# Substitutions in a helical minibinder against an archaeal ATPase

The starting design was a helical minibinder of 94 residues, set against a largely helical site on an archaeal ATPase, whose sequence here may represent a single domain.

Target sequence: MFRIKKRDGTLEEFIPEKIVVSCVKSGADLETAREISNEIKRTLKEKTDAEKLREKVLELLEEKNPQWKENWLLYDRAVKRRL

Starting binder sequence: QEYASVAKRFANNWSPEIYRQLGEALKDLLKSIGAEKDPEKRAEILKDEFDLPPKLSRRAARNAFRRIRENGGVITDEVATAIMRDIVRLIKEQ

A model of the two together, with the target as the first chain:
């Protein structure tokens, strides 16, 4: 299982199912959310910065529907970047 | 009041279809973290995804895994739906 690097330098286990939940919360349908999660999983490198992972997810969401990215950013301000 | 307002507002605006799909996504997440023996780590994952205060995230995790145990360790669509309803109730209460 890959790990991601948080801002404080600590490592956290990558859990692709968290991405799926977050995308559906933003309005994406389950099939699209799983596609995004699988793309991240396919391209993820060990110790990828959590912020880079987040940026990639937002990029994929925006390509599908800009509103989904906007929804995520609104949630993220409340949640303070939980990835 | 600031800590709860955005999460509560989103939960209140989710369509029935979004709730069903969140239930399915949550089912996969709970299966993934089900091997985790540390209750605090289970709670932290749910806290991260649903923006719950630590007390409520621990309660959500306890309730979720109690429901799974009561169902023989099997996470059916019905169990996942019940867990999602529990979480949504907690989001709306904060």
């Amino acid at each position: 299982m890959f790990r991601i690097k948080k801002r404080d330098g600590t490592l956290e286990e990558f859990i692709p199912e968290k991405i799926v939940v977050s995308c559906v919360k933003s309005g994406a349908d389950l099939e699209t959310a799983r596609e995004i999660s699988n793309e991240i999983k396919r391209t993820l490198k060990e110790k990828t910065d959590a912020e880079k992972l987040r940026e990639k997810v937002l990029e994929l969401l925006e390509e599908k529907n800009p509103q989904w990215k906007e929804n995520w950013l609104l949630y993220d301000r409340a949640v303070k970047r939980r990835l | 009041q600031e800590y709860a307002s955005v999460a509560k507002r989103f939960a209140n605006n989710w369509s029935p279809e979004i709730y069903r799909q969140l239930g399915e996504a949550l089912k996969d997440l709970l299966k993934s973290i089900g091997a985790e023996k540390d209750p605090e780590k289970r709670a932290e994952i749910l806290k991260d995804e649903f923006d719950l205060p630590p007390k409520l995230s621990r309660r959500a995790a306890r309730n979720a895994f109690r429901r799974i145990r009561e169902n023989g360790g099997v996470i059916t669509d019905e169990v996942a739906t019940a867990i999602m309803r529990d979480i949504v109730r907690l989001i709306k209460e904060q």

All structures and effects on binding described here were computed predictions, not laboratory measurements.

The binder's second helix laid Leu22, Ala25 and Leu29 along the target surface around Val21 and Val24, with polar contacts from binder Gln21, Asp28 and Ser32. From the first helix, Val6 and Phe10 met target Leu74, Tyr75 and Ala78. The third helix and the following loop brought Asp48, Glu49 and Asp51 toward target Lys18, Lys25 and Arg82. Each variant was made from, and compared with, the working design, meaning the best design up to that point.

## 1. Leu26Ala

With Leu26Ala, the binder was predicted to bind the target far less avidly. Leu26, in the second helix, had only grazed target Val21, yet the alanine variant could not be placed reliably on the target. The leucine may have mattered more for supporting the binder's own helices than for direct contact.

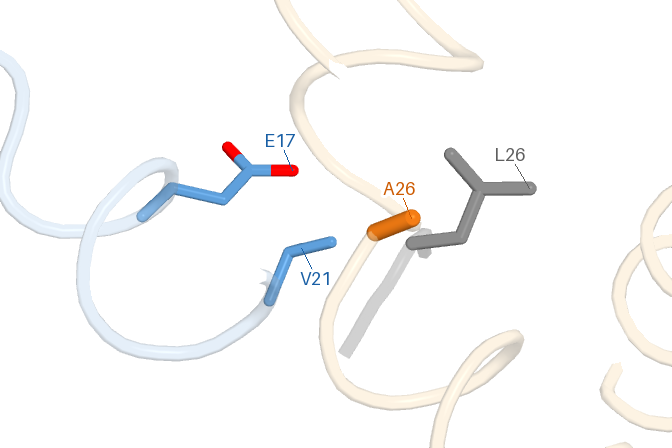
Binder substitution Leu26Ala, with the old side chain in gray, the new one in orange, and target Glu17 and Val21 in blue. Only one of the repeated predictions is pictured each time, with dashes for its possible hydrogen bonds; the text counts only contacts that most of the models share.

## 2. Leu22Gln

For this binder, Leu22Gln greatly hindered predicted binding. Leu22 had rested against target Val24 and Lys25, and no dependable arrangement emerged with glutamine. A valine and the hydrocarbon stem of a lysine offer a nonpolar surface, which probably gave an amide little in return for shedding water.

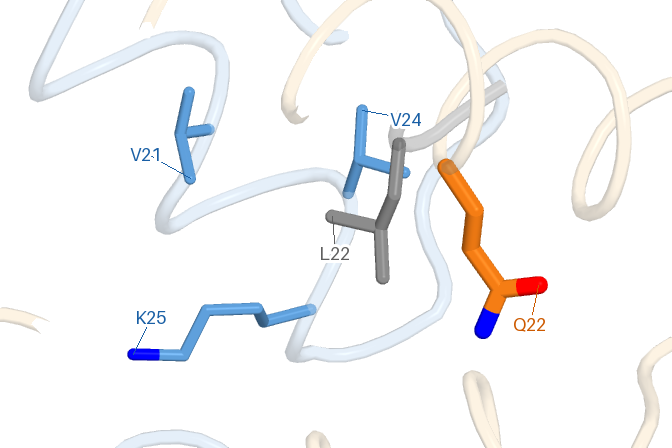
Leu22Gln, superimposed on the earlier design's pose, with target Val21, Val24 and Lys25.

## 3. Asp28Thr

The substitution modeled here was Asp28Thr, and it appeared to impair binding severely. Asp28, in the second helix, had formed a salt bridge with target Arg34. Threonine is uncharged and its branching suits helices poorly, either of which might explain why the binder's position became uncertain.

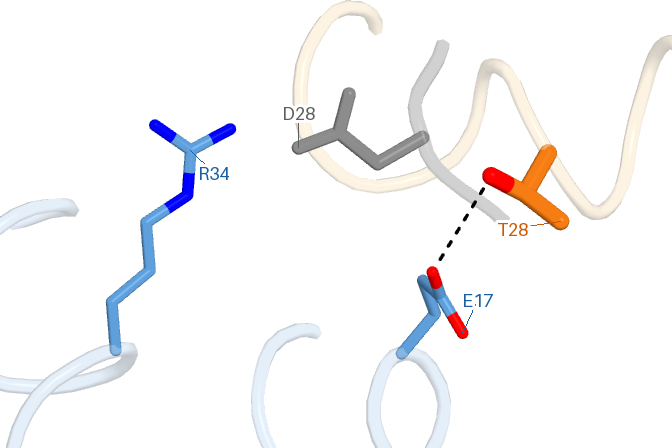
Asp28Thr beside target Glu17 and Arg34.

## 4. Ser32Phe

Carrying Ser32Phe, the binder formed a predicted interaction much weaker than that of the working design. Ser32 had sat against target Glu17 and hydrogen-bonded to it, whereas the variant had no well-defined placement. A large ring without a hydroxyl was presumably a poor neighbor for that carboxylate.

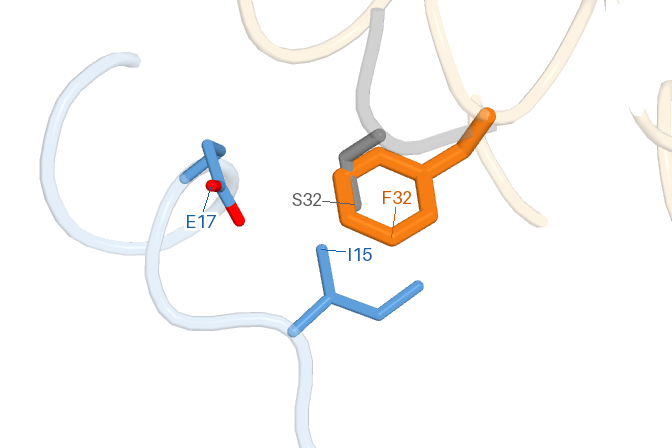
Ser32Phe with target Ile15 and Glu17.

## 5. Ile33Trp

With Ile33Trp, the binder was expected to bind less avidly. Ile33, late in the second helix, had lightly touched target Ile15. Tryptophan found no consistent partner, and binder Ala25 lost its packing on target Val20. The larger ring may have shifted the helix without adding useful contact.

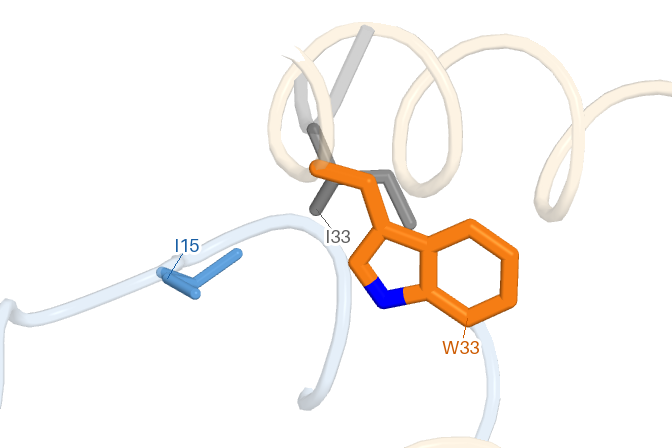
Ile33Trp and target Ile15.

## 6. Asp28Asn

In the prediction, Asp28Asn hindered binding greatly. Asparagine kept roughly the shape of aspartate but could not form its salt bridge with target Arg34, and the complex became uncertain. Together with the threonine result, this suggested that the negative charge itself mattered.

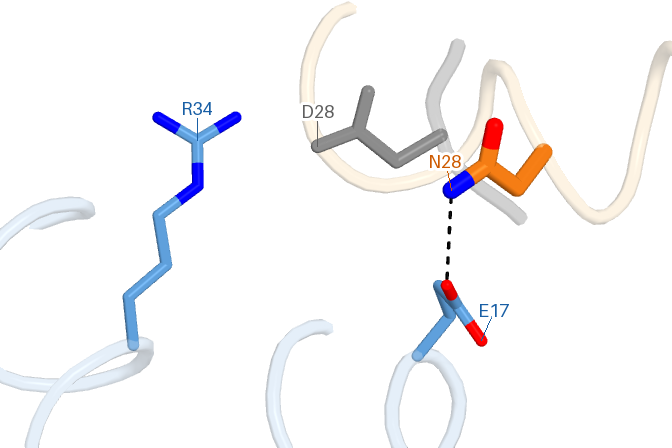
Asp28Asn beside target Glu17 and Arg34.

## 7. Asp48Thr

When Asp48Thr was modeled, it appeared to impair binding severely. Asp48, in the third helix, had made a salt bridge with target Lys18 while lying near the like charge of target Glu12. Threonine removed both attraction and repulsion, and without a trustworthy structure of the complex the cause remained open.

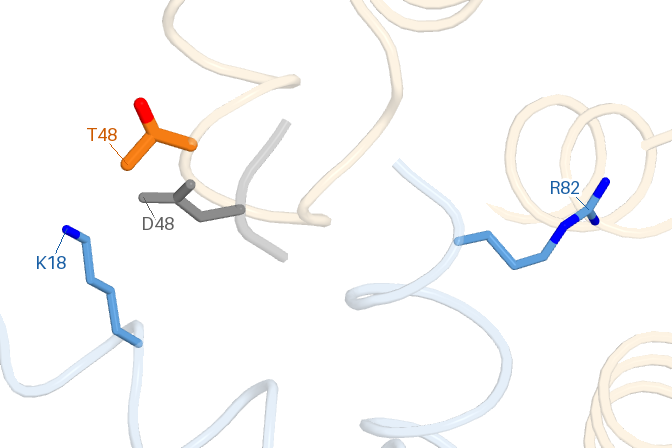
Asp48Thr with target Lys18 and Arg82.

## 8. Asp48Pro

Carrying Asp48Pro, the binder formed a computed interaction that roughly matched that of the working design. Proline merely brushed target Lys18, so the salt bridge was apparently dispensable. Binder Asp51 gained a backbone hydrogen bond to target Arg82, while binder Trp14 lost its hydrogen bond to the backbone of target Lys25, and binder Ala25 left target Val20. Gains and losses may have balanced, and the substitution was not kept.

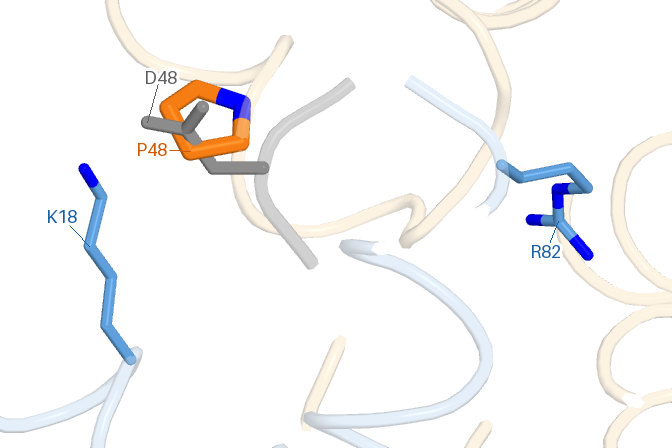
Asp48Pro with target Lys18 and Arg82.

## 9. Asp48Glu

With Asp48Glu, the binder was predicted to bind far less avidly. Glutamate retained the charge that had paired with target Lys18, yet no reliable binding mode emerged. Charge alone therefore could not account for this position, and the contacts did not explain why proline was tolerated when threonine and glutamate were not.

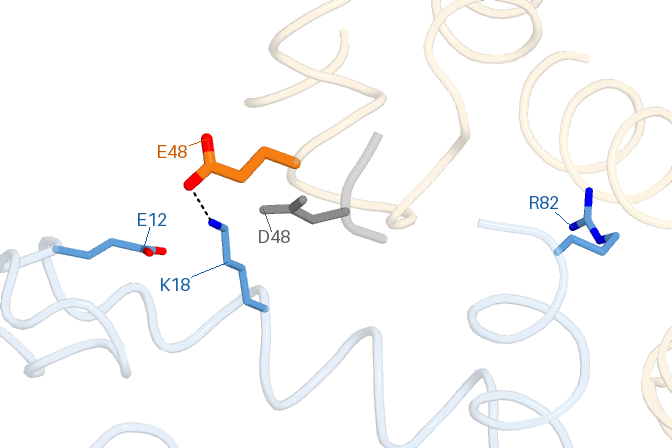
Asp48Glu with target Glu12, Lys18 and Arg82.

## 10. Leu22Asp

For this binder, Leu22Asp strongly hindered computed binding. A short, charged side chain replaced the leucine that had covered target Val24 and Lys25, and the variant lacked a clear position. As with glutamine, the likely difficulty was a polar group where nonpolar packing was needed.

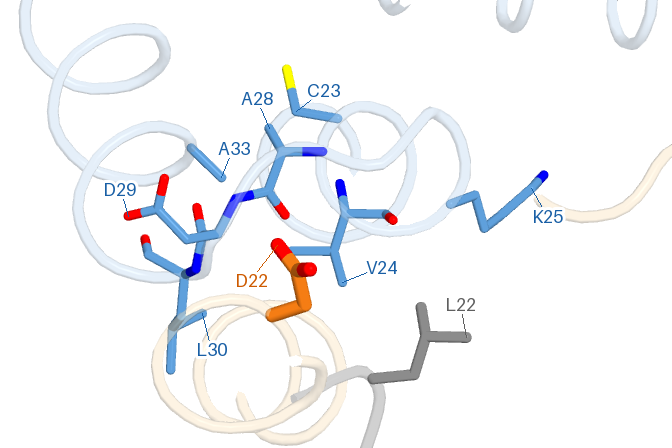
Leu22Asp, superimposed on the earlier design's pose, with target residues including Val24, Lys25 and Leu30.

## 11. Ala25Leu

The substitution modeled in this case was Ala25Leu, and it appeared to impair binding greatly. Ala25 had fitted against target Val20 and Val21 from the middle of the second helix. With leucine the placement was unreliable, plausibly because the helices approached too closely to admit more bulk, even of suitable chemistry.

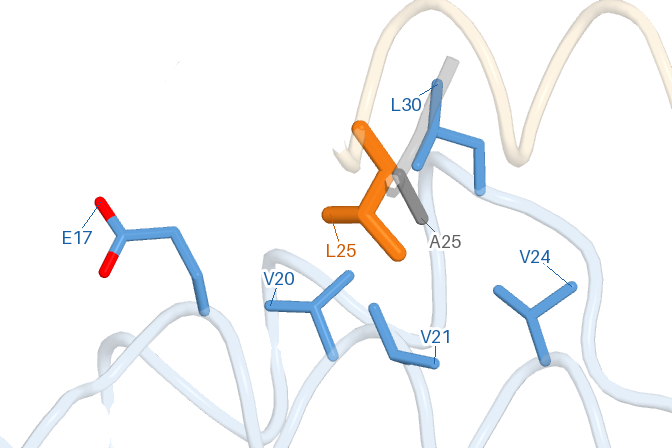
Ala25Leu among target Glu17, Val20, Val21, Val24 and Leu30.

## 12. Asp51Leu

Carrying Asp51Leu, the binder formed a predicted interaction stronger than that of the working design. In the loop after the third helix, Asp51 had touched target Val79 and made a salt bridge with target Arg82. Leucine instead spread across target Tyr75, Ala78 and Val79.

Target Arg82 found new partners, forming a salt bridge with binder Asp48, and both packing and a backbone hydrogen bond with binder Lys47. Wider nonpolar coverage, with the arginine still paired, probably outweighed the loss of contact between binder Ala25 and target Val20. This variant became the working design.

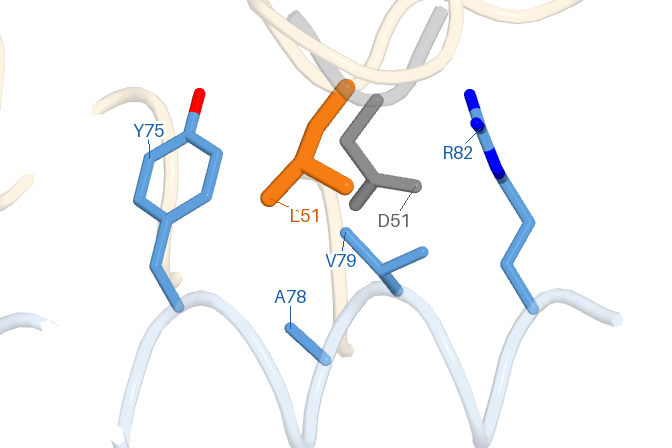
Asp51Leu with target Tyr75, Ala78, Val79 and Arg82.

## 13. Phe50Trp

With Phe50Trp, the binder was expected to bind far less avidly. The loop residue Phe50 had made only glancing contact with target Val21, Lys25 and Tyr75, and the variant could not be positioned with confidence. The larger ring may have been hard to accommodate in this particular sequence, which had leucine at the adjacent position.

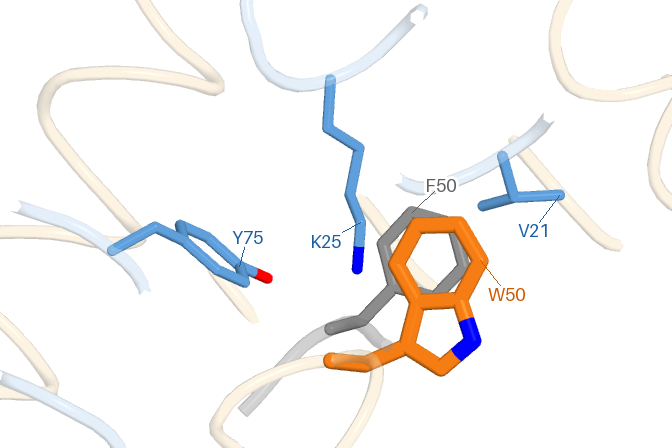
Phe50Trp with target Val21, Lys25 and Tyr75.

## 14. Gln21Trp

For this binder, Gln21Trp greatly hindered predicted binding. Gln21, early in the second helix, had lain against target Asp29 and Leu30 and hydrogen-bonded to the backbone of the latter. The variant gave no convincing complex, perhaps because a rigid indole could not reproduce the geometry of the amide.

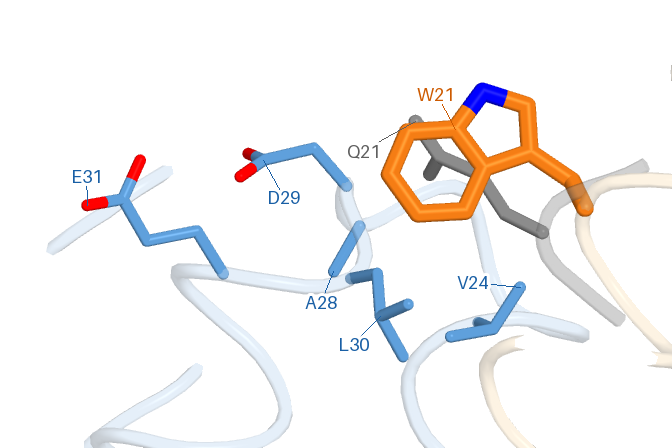
Gln21Trp, superimposed on the earlier design's pose, with target residues including Asp29, Leu30 and Glu31.

## 15. Val6Lys

When Val6Lys was modeled, it appeared to impair binding severely. In the working design, Val6 had nestled against target Leu74, Tyr75 and Ala78, whereas lysine made no lasting contact. Binder Trp14 also lost its hydrogen bond to target Lys25, and binder Lys47 its hold on target Arg82. A charge on this nonpolar patch seemed to unsettle the wider interface.

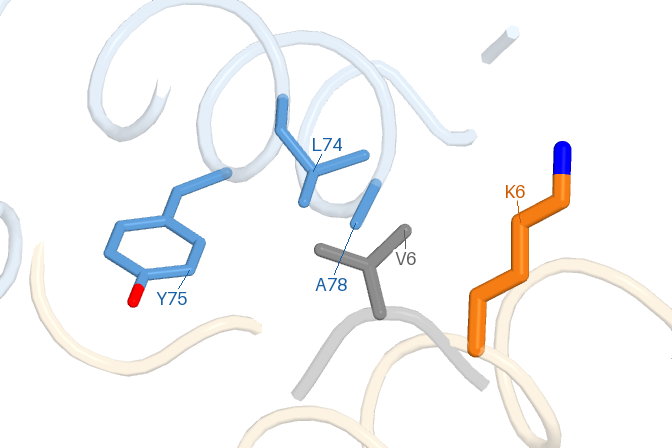
Val6Lys with target Leu74, Tyr75 and Ala78.

## 16. Gln21Lys

Carrying Gln21Lys, the binder formed a computed interaction far weaker than that of the working design. Although lysine could in principle pair with target Asp29, the binding mode became uncertain. With tryptophan also disfavored, the fit of glutamine and its hydrogen bond to the backbone of target Leu30 seemed difficult to replace.

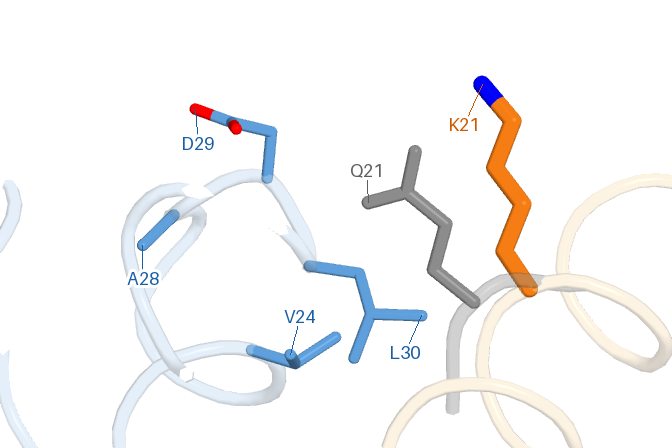
Gln21Lys, superimposed on the earlier design's pose, with target Val24, Ala28, Asp29 and Leu30.

## 17. Arg42Tyr + Phe50Trp + Leu51Asp + Met84Leu

With Arg42Tyr + Phe50Trp + Leu51Asp + Met84Leu, the binder was predicted to bind more avidly. Where phenylalanine had only skimmed the surface, Trp50 packed against target Val21 and Lys25 and made a backbone hydrogen bond with target Tyr75. The restored Asp51 gave up leucine's contacts with target Tyr75 and Ala78, kept Val79, and engaged Arg82 through packing, a salt bridge and a backbone hydrogen bond. Binder Lys47 and Asp48 released that arginine.

Binder positions 42 and 84, in the third and fifth helices, had no consistent target contact before or after. Elsewhere, binder Ala7 reached target Tyr75, binder Ile33 settled on target Ile15, and binder Lys41 formed a salt bridge with target Glu13.

No single substitution could be credited. Phe50Trp alone had been strongly disfavored and Leu51Asp reversed an earlier gain, so their effects probably depended on the surrounding sequence. All four were carried into the working design.

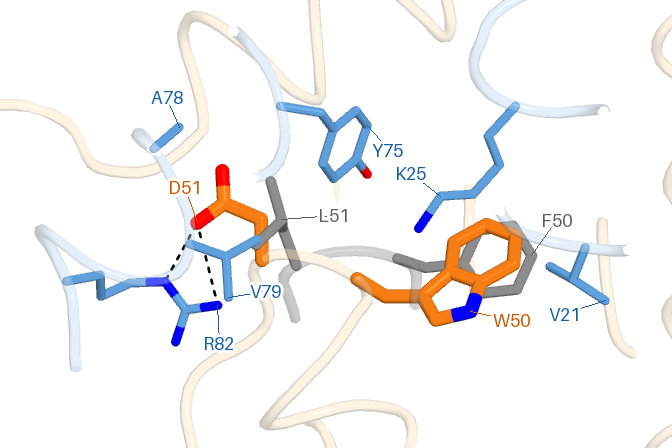
Leu51Asp + Phe50Trp with target Val21, Lys25, Tyr75, Ala78, Val79 and Arg82.

## 18. Pro53Asp

For this binder, Pro53Asp helped predicted binding. Both proline and aspartate at this loop position only grazed target Arg82, but binder Asp51 gained packing against target Ala78. Direct contacts did not explain the improvement, although a freer loop or added negative charge near the arginine may have contributed. The substitution was kept.

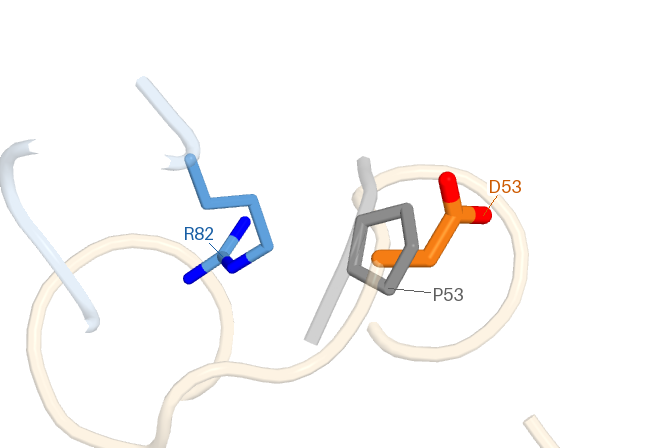
Pro53Asp and target Arg82.

## The final design

The best design overall was this last variant, which was predicted to bind far better than the start. It carried Arg42Tyr + Phe50Trp + Pro53Asp + Met84Leu, with binder position 51 back at its original aspartate.

Final binder sequence: QEYASVAKRFANNWSPEIYRQLGEALKDLLKSIGAEKDPEKYAEILKDEWDLDPKLSRRAARNAFRRIRENGGVITDEVATAILRDIVRLIKEQ

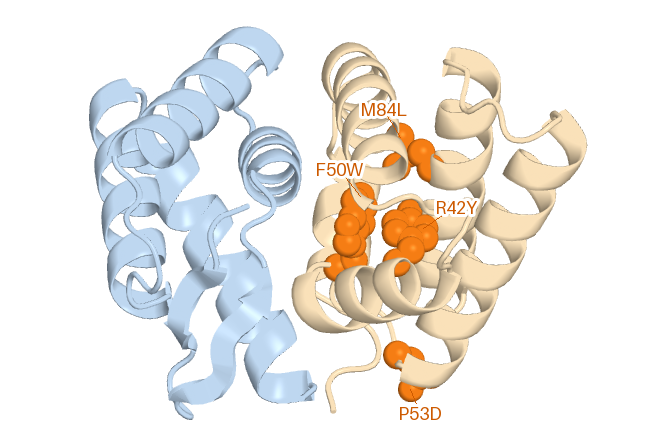
The whole final complex, with the target in pale blue, the binder in pale orange, and side chains that differ from the start as orange spheres.

## What this target wants from a binder

The predictions favored closely fitted nonpolar side chains on the first two helices: Val6 against target Leu74 and Ala78, Leu22 against target Val24 and Lys25, and a small Ala25 against target Val21. Binder Leu26 was preferred to alanine, and Ile33 to tryptophan. Binder Phe10, Trp14, Leu29 and Glu49 also lined the interface but were never varied.

Around this core, the predictions favored specific polar partners: Gln21 for the backbone of target Leu30, a negatively charged Asp28 for target Arg34, and a small, hydrogen-bonding Ser32 for target Glu17.

Every predicted improvement included a change in the loop after the binder's third helix. The favored arrangements covered the target's Tyr75, Ala78 and Val79 region while supplying an aspartate to its Arg82. Binder Leu51 served alongside Phe50, whereas the best design combined Trp50, Asp51 and Asp53 with Tyr42 and Leu84, so these loop residues are best judged together.

On the binder, the predictions disfavored polar residues at position 22, lysine at 6, added bulk at 25, 32 or 33, loss of charge at 28, tryptophan or lysine at 21, threonine or glutamate at 48, and Trp50 introduced alone beside Leu51.